# Editing a nanobody against ribosomal protein bS20

The surface this nanobody covered on bS20, a protein of the bacterial small ribosomal subunit, was almost entirely helical. Lysines and glutamates lay among small nonpolar side chains, with an asparagine and a tyrosine close by.

The target sequence: MANIKSAKKRAEIAERNRQRNVAIKSSVKTAIRKVLETVKENNTEKLVAALNKAYSVIDKAVIKGVLHRNTGARKKSRLTRHVNKQEVPATE

The starting nanobody, 125 residues long: DVQLVESGGGLVQAGGSLRLSCAASGFTISDAVMYWGRQAPGKGREWVSGIGKRPDITAYASSVKGRFTISRDNAKNTLYLQMNNLKPEDTALYYCAKLEEDDDDDDVDNLTFYWGQGTQVTVSS

Computed backbone of the complex, before any changes:
């Protein structure tokens, strides 16, 4: 009886953790996508806010153990390089 | 109480330089997303530059890129805009702004701001 209840509790905890990790990973993906969309809009105020949000979400994912710190650093670096390469042309 | 006080504006010749300052109080500037904007007479507001909580998060309007530099001094709780190679079309009221951050969600499609009063920059030809 105790072993069955313990196994059920462990299964419930594992599923909750999986769902949390999926949600955190989805938030990272969404935040990165929003930056990339905002670059295309040529919108300075939205771009700074979006990039700031993406860094925060990535950093939180590293703190929560969903991303390794090296993965988080790489994602931030690649995102910033991409934004710099897609800078708005001088001509309107 | 959030307060933003701009200074450093004035009259300058085309090709000249000015550095604008925005003294912040009521919050720590390094914990905020900050912006410079401008409004020329008879025109709508234009965002010029922004800086995120991390100093490597910066963006510039195409009209000022390569000429203007946003920065801040956390010790003085002050935001700066270095403006080089100024042109008559840069003539405007320049204001700084602090992004109002919501506890729930940072929706970049619905941004609101605390504004300063502005400092006038006039560039003569």

Residue numbers run sequentially along each chain, without an antibody numbering scheme. Every structure and outcome here was computed, and nothing was measured in a lab. A script made each mutant from the best design so far, called the incumbent.

## Tyr35→His

Changing the binder's Tyr35, in its CDR1 loop, to histidine was a probable impairment. Histidine offered a smaller, more polar ring, but neither the start nor the mutant could be placed reliably on the target, so no contact explained the result.

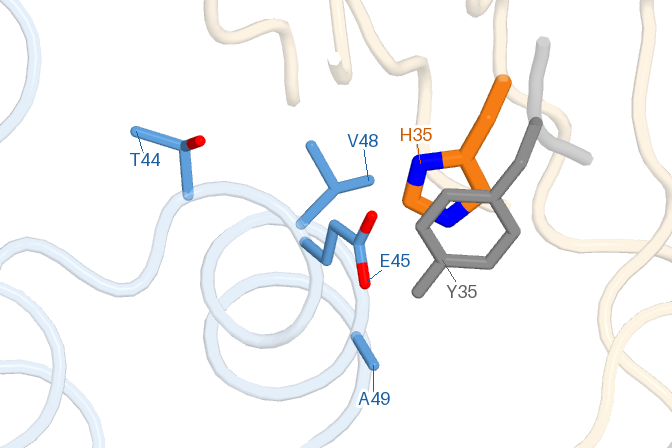
Tyr35→His, with the old side chain in gray, the new one in orange, and target Thr44, Glu45, Val48 and Ala49 in blue. Dashes in these pictures mark polar contacts in a single prediction; some don't hold up in repeat predictions, and the text doesn't count them.

## Tyr35→Met + Leu111→Ile

As for Tyr35→Met + Leu111→Ile, predicted binding suffered. One edit swapped the CDR1 ring for a flexible chain, and the other moved a branch point closer to the backbone in CDR3. The pose remained uncertain, and the two effects could not be separated.

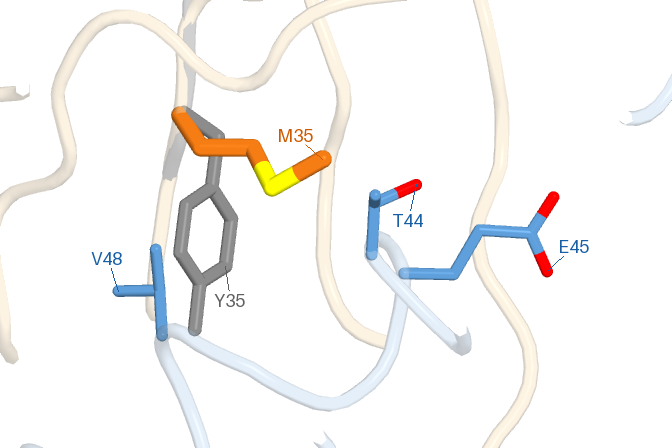
Tyr35→Met near target Thr44, Glu45 and Val48, with the old binder laid onto the new pose.

## Ile57→Ser + Leu111→His

With Ile57→Ser + Leu111→His, the modelled association seemed to deteriorate. Both edits replaced greasy binder side chains with polar ones, in CDR2 and CDR3 respectively. Losing nonpolar surface may have mattered, though there was no trustworthy complex in which to check.

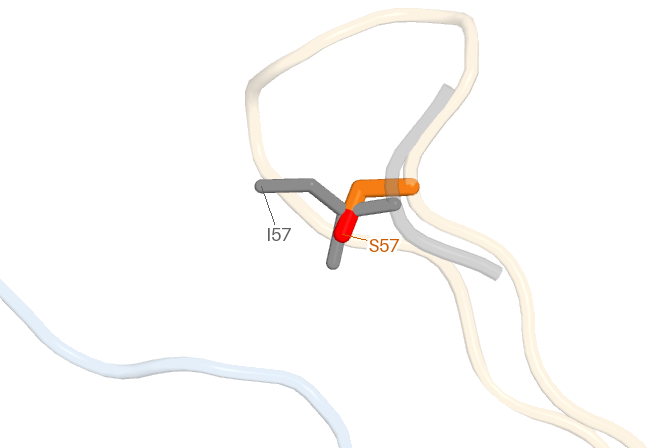
Ile57→Ser, with the old binder laid onto the new pose and no target residue near enough to draw.

## Leu111→Lys

What Leu111→Lys produced was weaker predicted binding. This lone edit showed that lysine served less well than leucine at that CDR3 position, but with the binder's placement still unresolved, the reason stayed open. The start remained the incumbent.

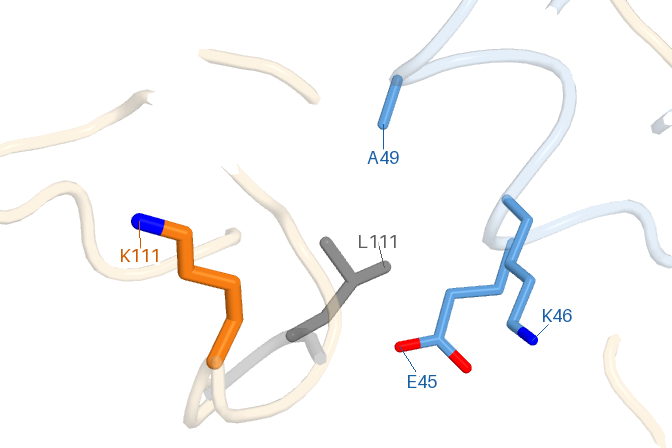
Leu111→Lys beside target Glu45, Lys46 and Ala49.

## Asp106→Tyr

Once Asp106→Tyr was made in CDR3, the binder was predicted to grip the target far more tightly than the incumbent did. For the first time, it settled into a well-defined pose. The new tyrosine lay against target Ala49 and Lys53 and hydrogen-bonded to their backbones. It also formed a hydrogen bond with target Asn52, while its own backbone bonded to target Lys53.

Aspartate is short, charged and costly to bury. Tyrosine can cover an alanine methyl group and a lysine's hydrocarbon stem while still making polar bonds, a combination that plausibly anchored the loop to the helix. This mutant became the incumbent.

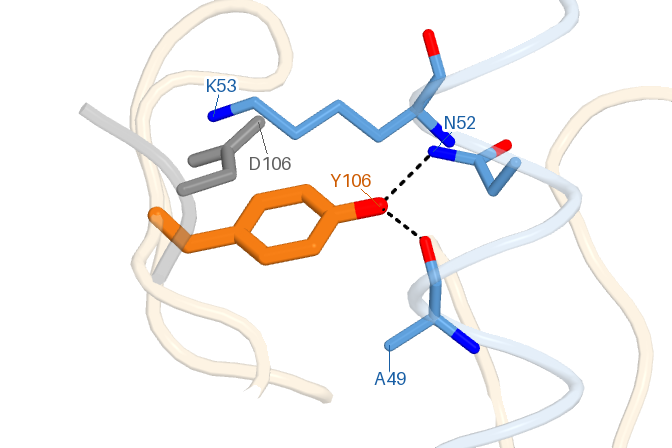
Asp106→Tyr with target Ala49, Asn52 and Lys53.

## Tyr106→Leu + Val108→Thr

Tyr106→Leu + Val108→Thr was a probable impairment, and a large one. In the incumbent, binder Val108 had rested against target Lys34, Lys46 and Ala50, close to the patch held by Tyr106. The mutant had no dependable pose.

Leucine lacked the tyrosine's ring and hydroxyl, while threonine put a hydroxyl where valine had offered a methyl group. Either change could have unseated CDR3.

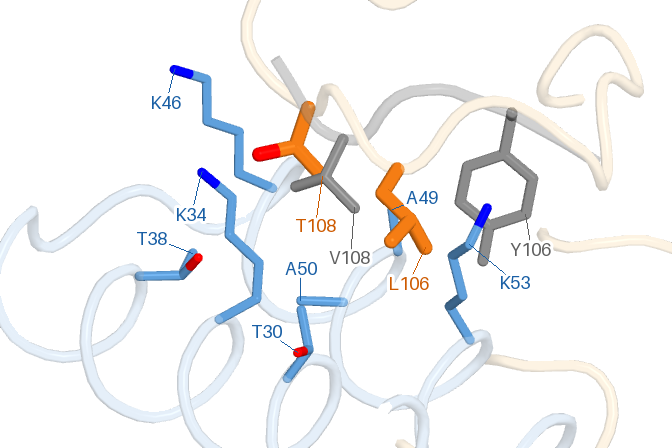
Tyr106→Leu + Val108→Thr laid onto the earlier design's pose, near target Lys34, Lys46, Ala49, Ala50 and Lys53.

## Asp56→Gly + Ile57→Tyr

In the case of Asp56→Gly + Ile57→Tyr, both in CDR2, computed binding suffered. Binder Asp56 had hydrogen-bonded to target Tyr55, whereas glycine made no lasting contact. Binder Ile57 had nestled against target Leu51, Asn52 and Tyr55, but the tyrosine met Val48 and Leu51 instead. Hydrogen bonds from binder Trp47 to target Glu45 and from binder Asp104 to target Asn52 also disappeared.

Both edited positions had thus let go of target Tyr55, a possible cause of the decline that could not be pinned on either edit.

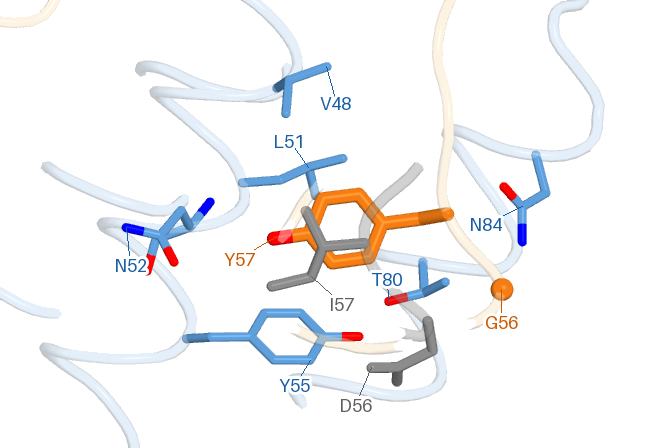
Asp56→Gly + Ile57→Tyr among target residues including Val48, Leu51, Asn52 and Tyr55.

## Gly50→Trp

With Gly50→Trp in CDR2, the predicted association deteriorated sharply. The glycine had only grazed target Thr44 and Val48, and tryptophan pressed against both, as well as Glu45. Elsewhere, binder Lys65 lost its salt bridge to target Glu87, and binder Asp104 lost its hydrogen bonds to target Asn52 and Lys53.

A likely reading was that glycine left room for the helix to approach, and the bulky indole gained local contact by disturbing the wider fit.

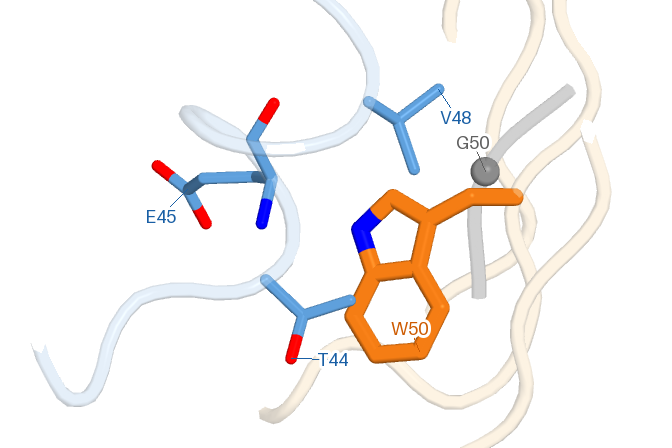
Gly50→Trp with target Thr44, Glu45 and Val48.

## Lys53→Leu

Lys53→Leu in the binder's CDR2 produced essentially unaltered binding in the prediction. This position hydrogen-bonded to target Asn52 through its backbone, and leucine did the same, which probably explained the tolerance.

Binder Asp104 gave up its bond to target Asn52 but gained contact with target Lys53 and a salt bridge to target Lys60. The bridge from binder Lys65 to target Glu87 was lost. The edit was not kept.

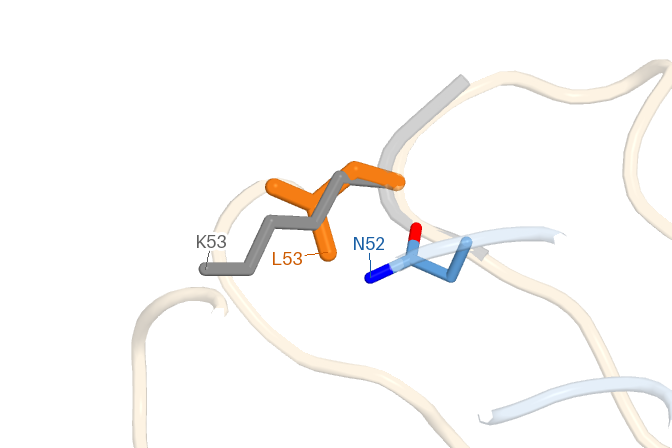
The binder's Lys53→Leu beside target Asn52.

## Leu99→Gly

Once Leu99→Gly was made, the binder was expected to hold the target much more loosely than the incumbent did. This CDR3 leucine had merely brushed target Ala49, yet without it no reliable pose emerged.

So faint a contact did not explain the loss. The leucine may have supported the shape of CDR3, which a flexible glycine would do poorly.

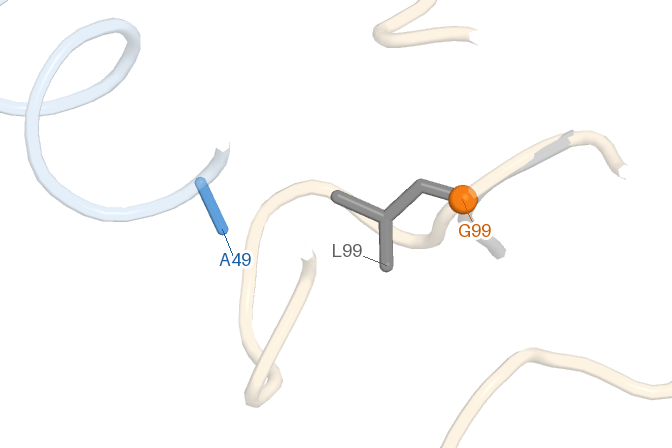
Leu99→Gly laid onto the earlier design's pose, near target Ala49.

## Tyr35→His + Ile57→Arg

Tyr35→His + Ile57→Arg was computed to be a severe impairment. Binder Tyr35 had leaned on target Glu45 and Val48 and hydrogen-bonded to the Glu45 backbone, while binder Ile57 had covered target Leu51, Asn52 and Tyr55. The mutant could not be placed with any certainty.

Histidine may have been too short to keep the backbone bond, and arginine brought length and charge to a partly nonpolar patch. The histidine edit had already fared badly alone in the starting design, but its share here was unknown.

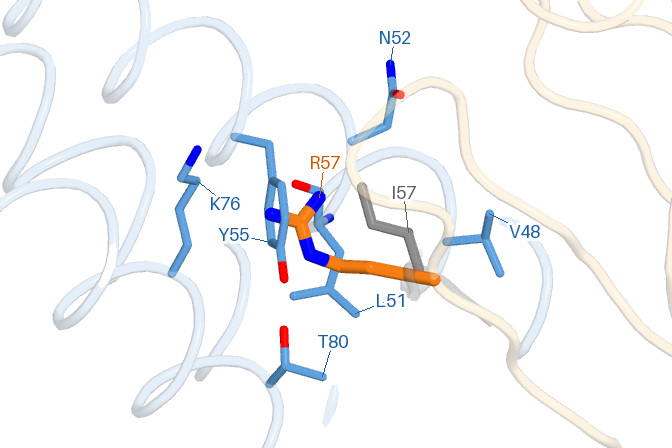
Ile57→Arg laid onto the earlier design's pose, near target residues including Leu51, Asn52 and Tyr55.

## Gly52→Arg + Val108→Glu

When it came to Gly52→Arg + Val108→Glu, predicted binding suffered badly. Binder Gly52, in CDR2, had been in glancing contact with target Val48 and Asn52, and binder Val108 had sat among target Lys34, Lys46 and Ala50. Afterwards the complex had no clear arrangement.

A glutamate near lysines might look attractive, but the valine was presumably using their hydrocarbon stems, where a charge would be unwelcome. Arginine could equally have crowded the space that glycine left open.

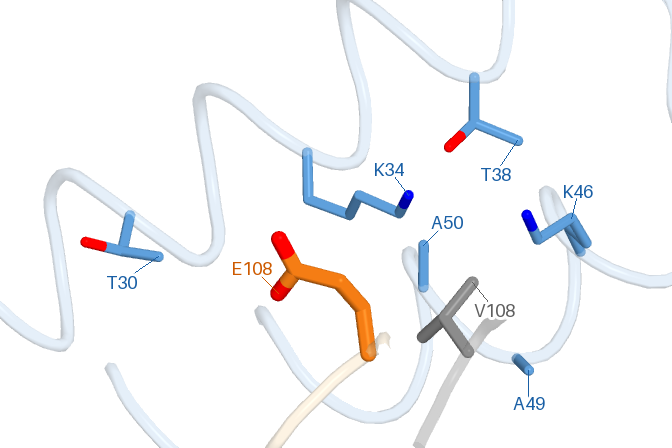
Val108→Glu with target residues including Lys34, Lys46 and Ala50.

## Phe113→Ile

With Phe113→Ile, the modelled association seemed to weaken greatly. The CDR3 phenylalanine had rested on target Glu45, and the isoleucine mutant had no settled pose. Being nonpolar was evidently not enough. The flat ring may have been needed to reach the glutamate or to brace the loop.

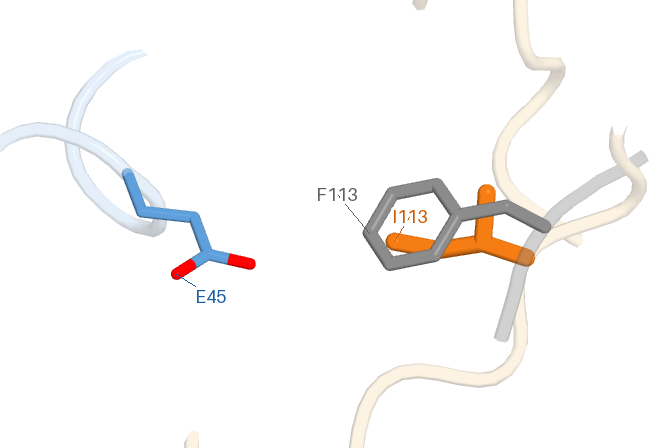
Phe113→Ile beside target Glu45.

## Arg54→Trp + Asp103→Gln

What Arg54→Trp + Asp103→Gln produced was about the same predicted binding. In CDR2, Arg54 had only skimmed target Tyr55, while tryptophan spread over Asn52, Tyr55 and Ser56. In CDR3, Asp103 had lightly touched target Lys60, and glutamine found no steady partner.

Packing shifted elsewhere, and the hydrogen bonds from binder Trp47 to target Glu45 and from binder Asp104 to target Asn52 were lost. Gains and losses may have cancelled. The incumbent still carried only Asp106→Tyr.

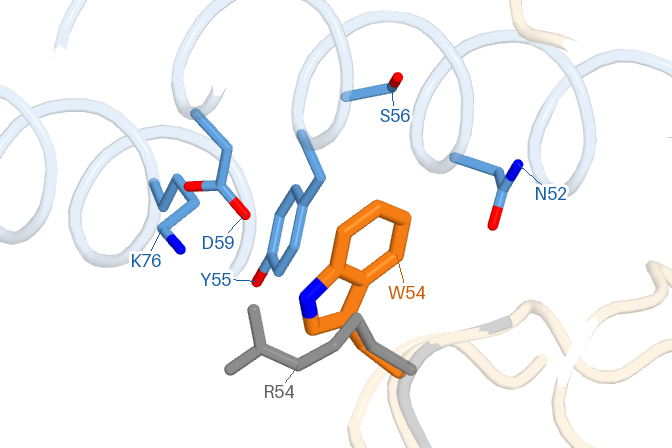
Arg54→Trp with target Asn52, Tyr55, Ser56, Asp59 and Lys76.

## Asp56→Glu + Ile57→Val

Once Asp56→Glu + Ile57→Val was made, the binder was predicted to grip more tightly than the incumbent did. Binder Glu56 lay against target Tyr55, where aspartate had made a hydrogen bond. Binder Val57 kept the isoleucine's contacts with target Leu51, Asn52 and Tyr55, while binder Asp104 lost its backbone bond to target Lys53.

Lengthening one side chain by a carbon and trimming its neighbour may have seated CDR2 more comfortably around the target's tyrosine. Both edits passed into the new incumbent.

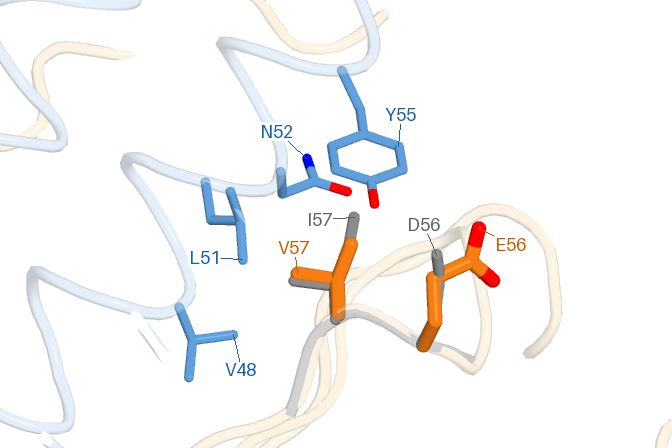
Asp56→Glu + Ile57→Val with target Val48, Leu51, Asn52 and Tyr55.

## Val57→Ile + Thr58→Ile

Val57→Ile + Thr58→Ile was a probable wash. The restored Ile57 met target Leu51, Asn52 and Tyr55 just as valine had. Its CDR2 neighbour stayed at the fringe, trading faint contact with target Val48, Val83 and Glu87 for faint contact with Asn84.

This hinted that Glu56 had mattered more than Val57 in the previous gain, though the accompanying edit left that unproven. The incumbent stayed.

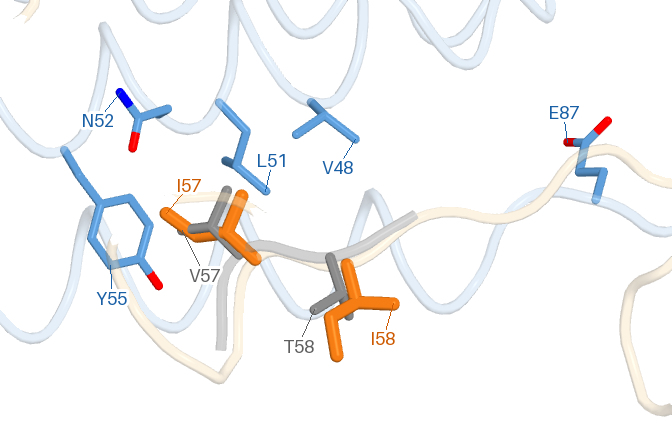
Val57→Ile + Thr58→Ile with target Val48, Leu51, Asn52, Tyr55 and Glu87.

## Asp56→Glu + Ile57→Val + Asp106→Tyr

The best design overall carried these three edits. It had a confidently modelled interface and was predicted to bind far better than the start.

Its sequence: DVQLVESGGGLVQAGGSLRLSCAASGFTISDAVMYWGRQAPGKGREWVSGIGKRPEVTAYASSVKGRFTISRDNAKNTLYLQMNNLKPEDTALYYCAKLEEDDDDYDVDNLTFYWGQGTQVTVSS

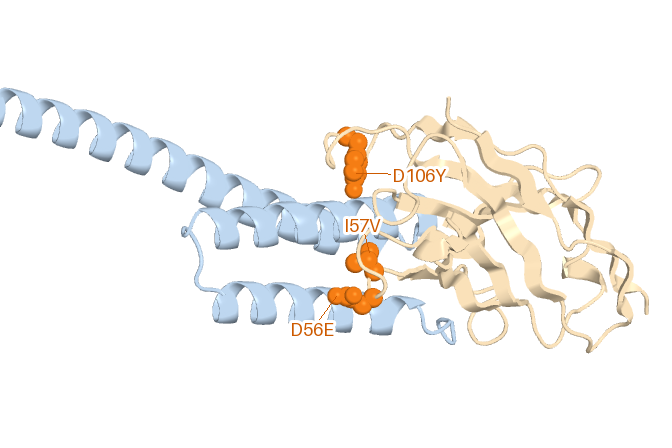
The whole final complex, with the target in pale blue, the binder in pale orange and the side chains that differ from the start as orange spheres.

## What this target wanted from a binder

Above all, the predictions favored tyrosine at binder position 106, combining ring packing with hydrogen bonds around target Ala49, Asn52 and Lys53. Nearby, the binder's nonpolar Val108 and Leu111 lay against target Lys46 and its neighbours. Binder Asp109 formed salt bridges with target Lys34 and Lys46, as binder Lys65 did with target Glu87, though neither was edited.

Around target Glu45, the predictions favored keeping the binder's aromatic Tyr35 and Phe113. Around target Tyr55, they favored glutamate at binder position 56 together with valine or isoleucine at 57.

They disfavored bulk at binder Gly50 and removal of the Leu99 side chain, although both residues scarcely met the target. Polar or charged residues at binder position 108, tyrosine or arginine at 57, and arginine at 52 also looked risky, but were seen only in paired edits. Added contact was not enough by itself, since both new tryptophans covered more of the target and neither mutant improved predicted binding.